# Reading a nanobody's interface with a NUDIX hydrolase

The target is a NUDIX hydrolase from Thermomonosporaceae.

Target sequence: MKIPFGVPRHARGRYGSLVARIWRRLGGRAQWRLARLRHQTFLVYAGGIVRDEKGRILLLRHRMWPAYRAWGLPGGYVNAGERLEDGVTREVREETSLEVSVTGPPLRLDSGFQHRIEAYFEALLVGGRLEIDAAEILEARWCALDALPDEMSPRLRTVIRALDLATG

Starting nanobody, 118 residues: QVQLQESGGGLVQAGGSLRLSCAASGSTSSIDTMGWYRQAPGKEREFVAAISRGGIIDYADSVKGRFTISRDNAKNTVYLQMNSLKPEDTAVYYCAVTLSDDPGKDYWGQGTQVTVSS

Structure prediction before any mutation:
Amino acid sequence: MKIPFGVPRHARGRYGSLVARIWRRLGGRAQWRLARLRHQTFLVYAGGIVRDEKGRILLLRHRMWPAYRAWGLPGGYVNAGERLEDGVTREVREETSLEVSVTGPPLRLDSGFQHRIEAYFEALLVGGRLEIDAAEILEARWCALDALPDEMSPRLRTVIRALDLATG
Amino acid sequence: QVQLQESGGGLVQAGGSLRLSCAASGSTSSIDTMGWYRQAPGKEREFVAAISRGGIIDYADSVKGRFTISRDNAKNTVYLQMNSLKPEDTAVYYCAVTLSDDPGKDYWGQGTQVTVSS
Repeated sequence: MKIPFGVPRHARGRYGSLVARIWRRLGGRAQWRLARLRHQTFLVYAGGIVRDEKGRILLLRHRMWPAYRAWGLPGGYVNAGERLEDGVTREVREETSLEVSVTGPPLRLDSGFQHRIEAYFEALLVGGRLEIDAAEILEARWCALDALPDEMSPRLRTVIRALDLATG
Repeated sequence: QVQLQESGGGLVQAGGSLRLSCAASGSTSSIDTMGWYRQAPGKEREFVAAISRGGIIDYADSVKGRFTISRDNAKNTVYLQMNSLKPEDTAVYYCAVTLSDDPGKDYWGQGTQVTVSS
């Protein structure tokens, strides 16, 4: 039995019916707000492996990242009420003006520590003209999987490898 | 806070082998990916190999088939077995780790020298 907010564990049996009665009377909106206050919330990051017709992937060199690992995947945090796939599509458009289509379920979900979840999707280029957001992005490059830039974190390299293996 | 200690470098003849180790200590519960980079004199740092907590591995093309990365999650230690060494492998080898809760930040060791003589 889930014990609502504030009831000590040792008191569950004596207060369970009353607490449940009060909880049910709050209504769904109030219950949702209380749940959000009492449970950890997570930022959700959505990143994209965007492929061209030659199988190369899109990588971005970030202005604000350290130079030795400035290359990474397009992506960003997902907005409230936004589907994860739409987050990928929106971030790619914002960063590069490209239009992409997410082609399947996320191939990697990391339940990150410290309130972060990361979702990675494969996406296909379907349109648009590459125009980077120069405020955030120094350079965009289509890279063959056997020629990834060295200035990329080891984590991101294993993410890309895992998605390549899954999509085969 | 994560501290990295590399060991196992040295001088070896071409065709020889070395095994590098890197032990992580401190706040290690969030370590996700461990890996190796190298930097030869006058060159930029380059990727060598990486292994995720779940065992996904990536190698640079120049070392595939000669180097093997592995990790011992209980000891928070990553290894690089380097076989069939060539003079081109001469470099300072750096251990790197990425934390899952801060993927924009990597931790680096001090490096260990590997020298392969012809």

The site centres on a target helix bearing P154, R155, R157, T158, R161 and A162, with loop residues Y68, R69 and F113 and strand residue R116 also taking part. Numbering runs sequentially along each chain, without an antibody scheme.

All structures and binding outcomes here are computed predictions, with no experiment behind them. Each design mutates the best one so far, called the reference.

## 1. S100L and G104D

Problem: Is the S100L, G104D variant predicted to bind the target worse?

Solution: No, better, and it becomes the reference. In CDR3, L100 rests against target F113 as serine did, offering more nonpolar surface. Binder D104 keeps the backbone hydrogen bond to target R69 and adds a salt bridge to target R116. Either mutation could explain the gain.

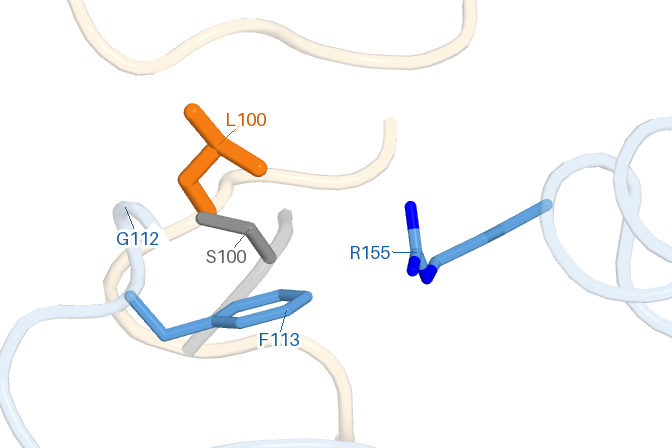
S100L, with the old side chain gray, the new one orange, and target G112, F113 and R155 blue. Here and below, any dashes link polar atoms that lie close in one sampled model; some don't hold up in repeat predictions, and the text doesn't count them.

## 2. T33E and I56P

Problem: Do T33E and I56P raise predicted binding?

Solution: They don't; they lower it sharply, and the reference stays. Binder T33 lies against target P154 and R155, and binder I56 against target T158, R161 and A162. The variant has no reliable placement. Burying a charge or distorting CDR2 with proline might be responsible.

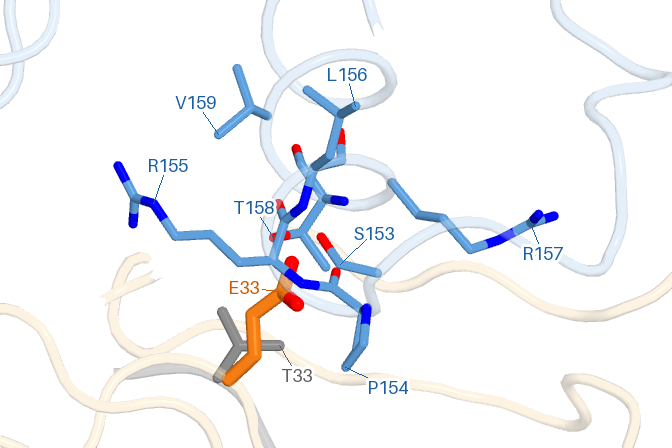
T33E laid onto the reference pose, near target P154, R155 and T158.

## 3. T33V and P103Y

Problem: Are T33V and P103Y harmful or helpful to the modelled complex?

Solution: Very harmful together, so both are dropped. In the reference, binder T33 meets target P154 and R155, while binder P103 meets target F113 and R116. Valine removes a hydroxyl, and tyrosine replaces a rigid CDR3 residue with a bulky one. Without a trustworthy complex, the cause stays open.

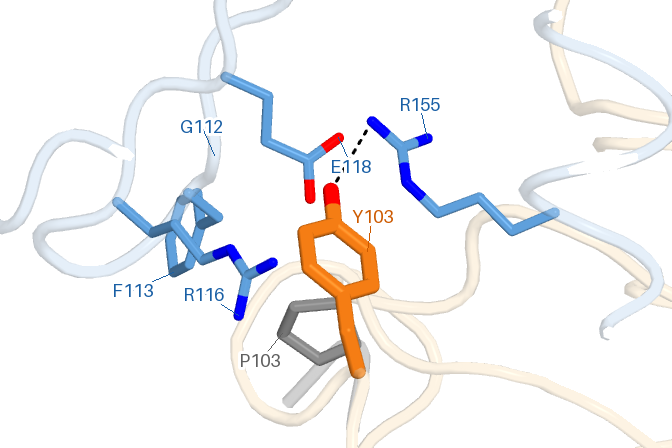
P103Y beside target F113, R116 and E118.

## 4. I56F and Y59M

Problem: After I56F and Y59M, does predicted binding go down?

Solution: Yes, a long way, and the reference stands. Binder I56 sits on target T158, R161 and A162, whereas binder Y59 only grazes target R157. The variant docks uncertainly, and this pair alone cannot show which mutation is to blame.

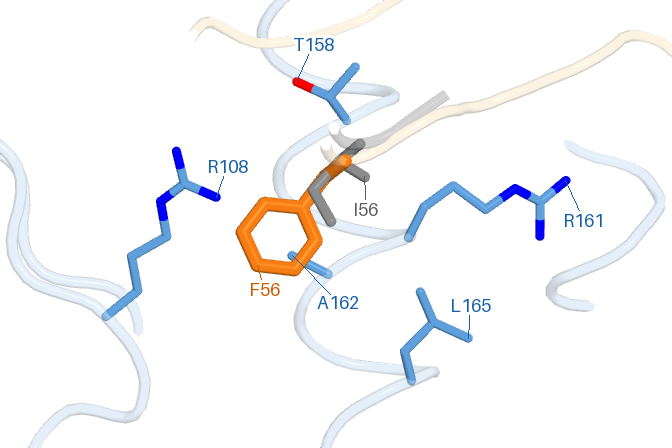
I56F with target T158, R161, A162 and L165.

## 5. I56Q

Problem: What is the verdict on I56Q: a help, a hindrance, or neither for predicted binding?

Solution: A major hindrance, and it is discarded. Isoleucine covers target T158, R161 and A162, but with glutamine no convincing arrangement emerges. The methyl groups and arginine stem of this patch probably suit a compact hydrophobic side chain better than a flexible polar one.

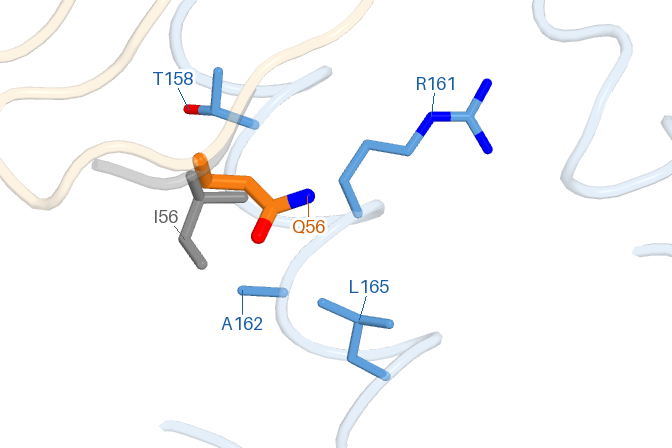
I56Q with target T158, R161, A162 and L165.

## 6. D32W

Problem: Is the D32W variant expected to bind worse?

Solution: Yes, far worse, so aspartate stays. In the reference, this CDR1 residue forms a salt bridge with target R155. Tryptophan removes the charge and adds a large ring. Its bulk may be hard to accommodate, though the variant's placement is too uncertain to show this.

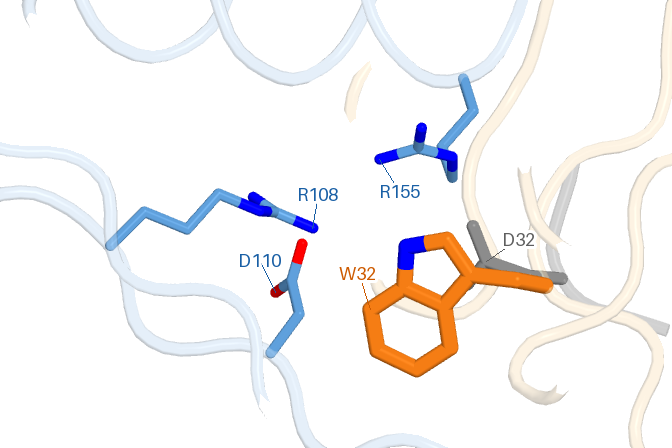
D32W near target R108, D110 and R155.

## 7. D106S

Problem: Does D106S raise computed binding?

Solution: It does, greatly, giving a new reference. Binder D106 has a hydrogen bond to target Y68 and a salt bridge to target R69. Serine gives up the bridge, settles against Y68 and makes a backbone hydrogen bond with it.

Elsewhere, binder F47 gains a backbone hydrogen bond to target D150, and binder T98 reaches target P154. Binder P103 leaves target R116, and binder D61 nears the like-charged target D146. An uncharged residue at 106 may let the nanobody seat better, outweighing the lost bridge.

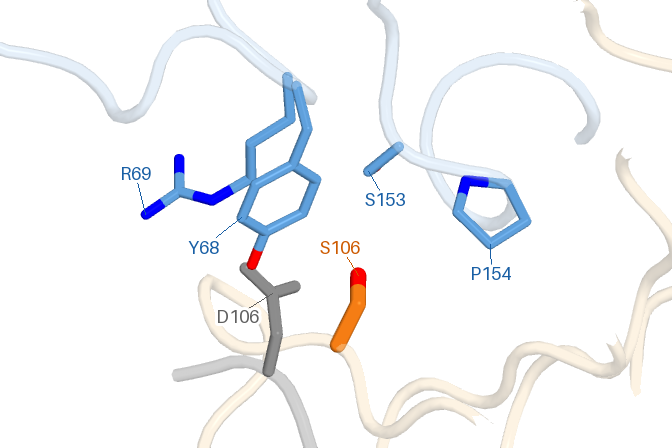
D106S with target Y68, R69, S153 and P154.

## 8. D32Y

Problem: Is D32Y harmful or helpful to the predicted complex?

Solution: Severely harmful, and the reference holds. Tyrosine cannot reproduce the salt bridge from binder D32 to target R155, and no dependable binding geometry appears. Together with the tryptophan result, this suggests that large aromatics fit poorly here.

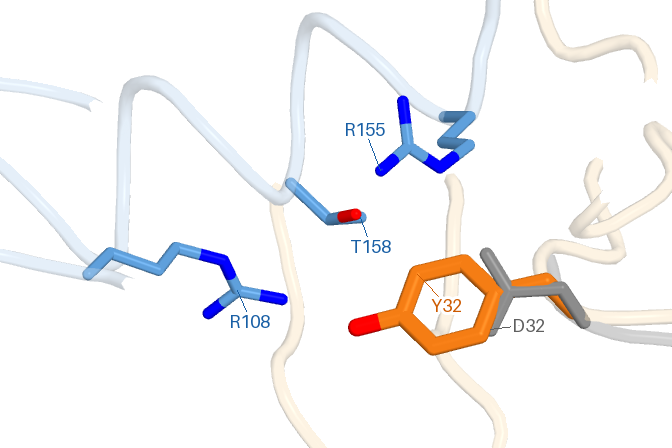
D32Y laid onto the reference pose, near target R108, R155 and T158.

## 9. I56F

Problem: After I56F alone, does modelled binding go down?

Solution: Yes, steeply, so isoleucine remains. Its contacts with target T158, R161 and A162 give way to an uncertain complex, this time without Y59M. Hydrophobicity alone seems insufficient: the flat ring is probably the wrong size or shape for this stretch of helix.

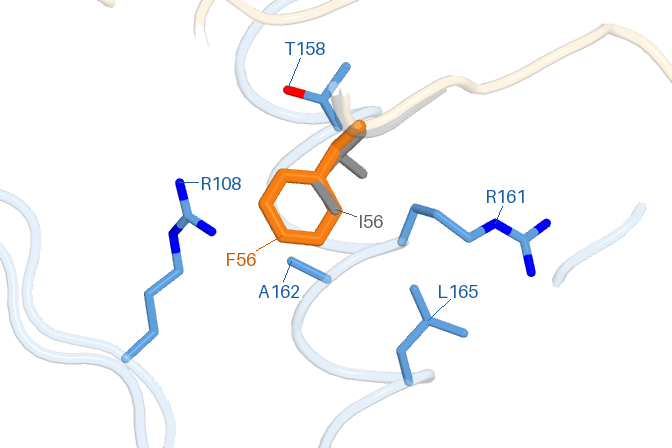
I56F laid onto the reference pose, with target T158, R161 and A162.

## 10. A50V and I51P

Problem: Are A50V and I51P a help, a hindrance, or neither for predicted binding?

Solution: A large hindrance, and neither is kept. Binder A50 touches target P154, while binder I51 merely brushes target T158. The variant cannot be placed reliably. Valine might crowd P154, or proline might disrupt the binder strand entering CDR2.

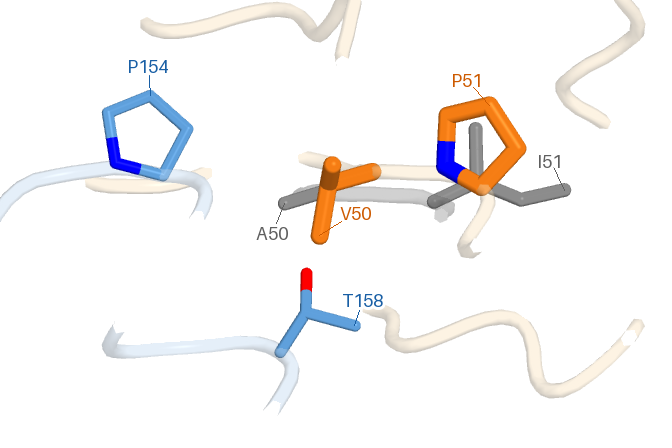
A50V and I51P beside target P154 and T158.

## 11. I57V and S106V

Problem: Is the I57V, S106V variant predicted to bind worse?

Solution: No, better, and both mutations carry forward. Binder position 57 hardly reaches target R161 with either side chain. Binder V106 loses the backbone hydrogen bond to target Y68 but now lies against both Y68 and target P154, rings that plausibly suit a nonpolar neighbour. Binder D32 also trades its salt bridge with target R155 for simple contact. This comparison does not separate the two mutations.

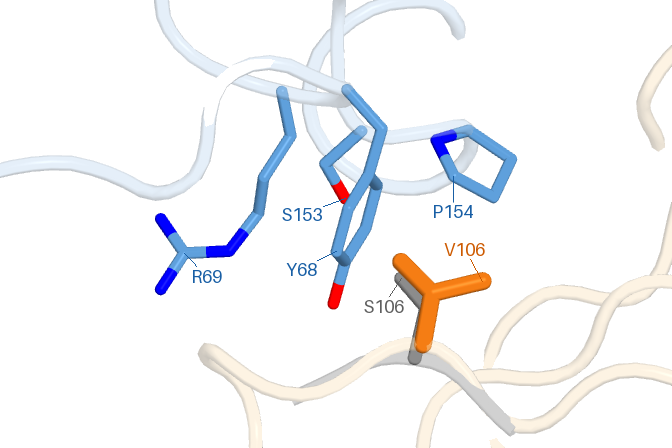
S106V with target Y68, R69, S153 and P154.

## 12. D32S and S52T

Problem: Do D32S and S52T raise expected binding?

Solution: They don't; they lower it greatly, leaving the reference unchanged. There, binder D32 touches target R155 and binder S52 touches target T158. The variant yields no credible complex. The lost charge or threonine's extra methyl against the helix could each matter.

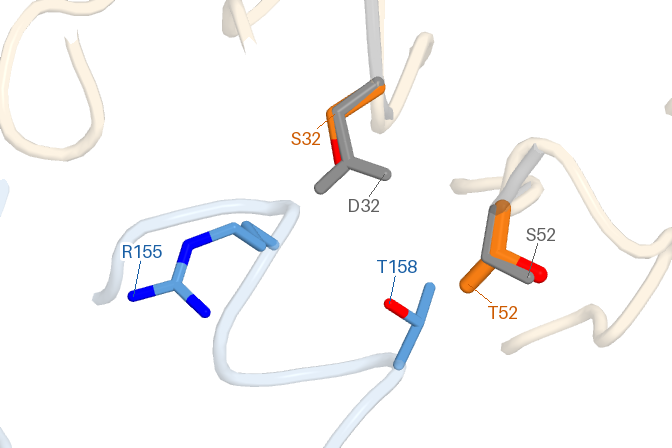
D32S and S52T laid onto the reference pose, with target R155 and T158.

## 13. V57I

Problem: Is V57I harmful or helpful to the modelled complex?

Solution: Helpful, and this reversion becomes the reference. Isoleucine, like valine, only skims target R161. Binder D61 gains contact with target D146, and binder D32 loses contact with target R155, but these shifts do not clearly explain the gain. This sequence differs from design 7 only by S106V, so that mutation is favored on its own.

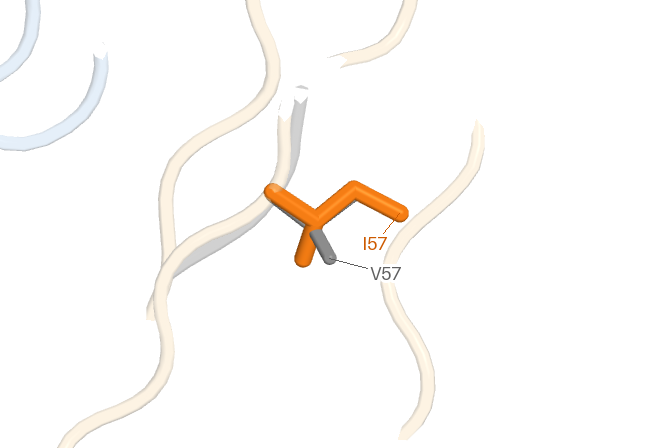
V57I, with no target residue close enough to be drawn.

## 14. I56R and D104R

Problem: After I56R and D104R, does predicted binding go down?

Solution: Yes, heavily, and both are rejected. The nanobody adopts a different pose. Binder position 56 leaves target T158, R161 and A162 and only grazes target A67. Binder R104 loses aspartate's bonds to target R69 and R116. It instead contacts target Y45 and W65, hydrogen-bonds to target Y77 and pairs with target E118, close to the like-charged R116. Repulsion from the site's arginines may drive the move.

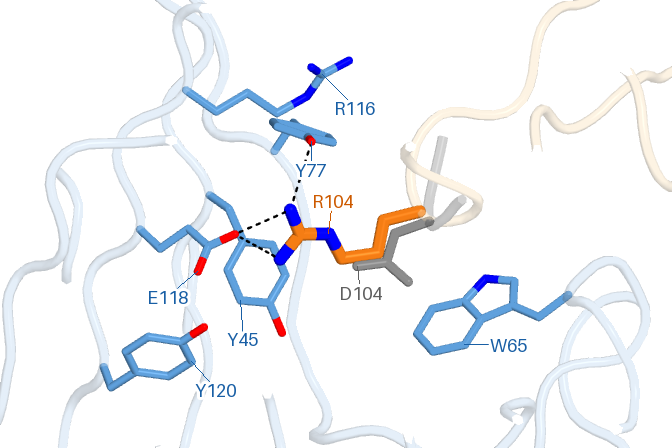
D104R with the old binder laid onto the new pose, among target Y45, W65, Y77, R116 and E118.

## 15. V106L

Problem: What is the verdict on V106L: a help, a hindrance, or neither for computed binding?

Solution: A hindrance, so valine stays. Leucine touches the same target residues, Y68 and P154, while binder D32 and F47 gain packing against target R155 and D150, respectively. The contacts do not explain the loss; the longer side chain may simply fit less well.

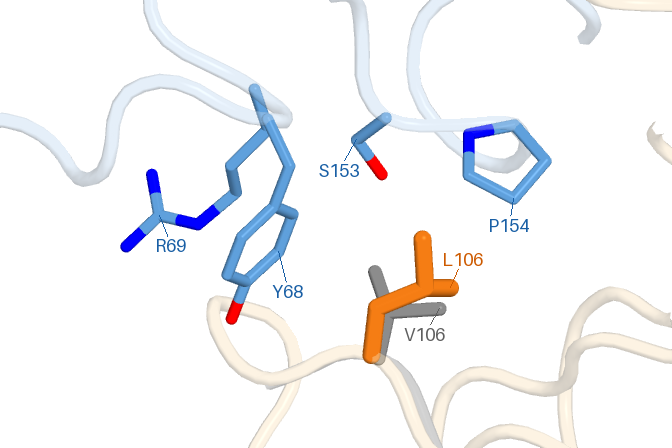
V106L with target Y68, R69, S153 and P154.

## What does this target want from a binder?

The best is design 13, which carries S100L, G104D and D106V. It is predicted to bind far better than the start, with a confidently modelled interface.

Final sequence: QVQLQESGGGLVQAGGSLRLSCAASGSTSSIDTMGWYRQAPGKEREFVAAISRGGIIDYADSVKGRFTISRDNAKNTVYLQMNSLKPEDTAVYYCAVTLLDDPDKVYWGQGTQVTVSS

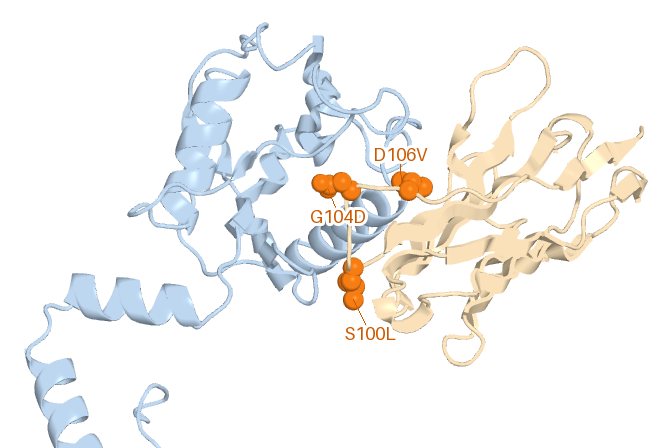
The final complex, with the target pale blue, the binder pale orange and the side chains changed by S100L, G104D and D106V as orange spheres.

Along the target helix, the predictions favor keeping compact side chains. Binder T33, A50 and T98 meet target P154, binder S52 meets target T158, and the branched, hydrophobic I56 spans target T158, R161 and A162. Binder D58 pairs with target R157 and R161, while framework aromatics Y37, F47 and W108 add contacts, though these four are untested by mutation.

In CDR3, they favor a modest, uncharged residue at 106, with valine against target Y68 and P154 the best tried. Hydrophobic L100 on target G112 and F113 and acidic D104 beside target R116 are favored as a pair.

The predictions argue against glutamine or phenylalanine at binder position 56, leucine at 106, valine at 57, and large aromatics at 32, even though D32 ends with no direct contact. Prolines in CDR2 and arginines facing the target's own also fare badly, although that evidence comes only from paired mutations.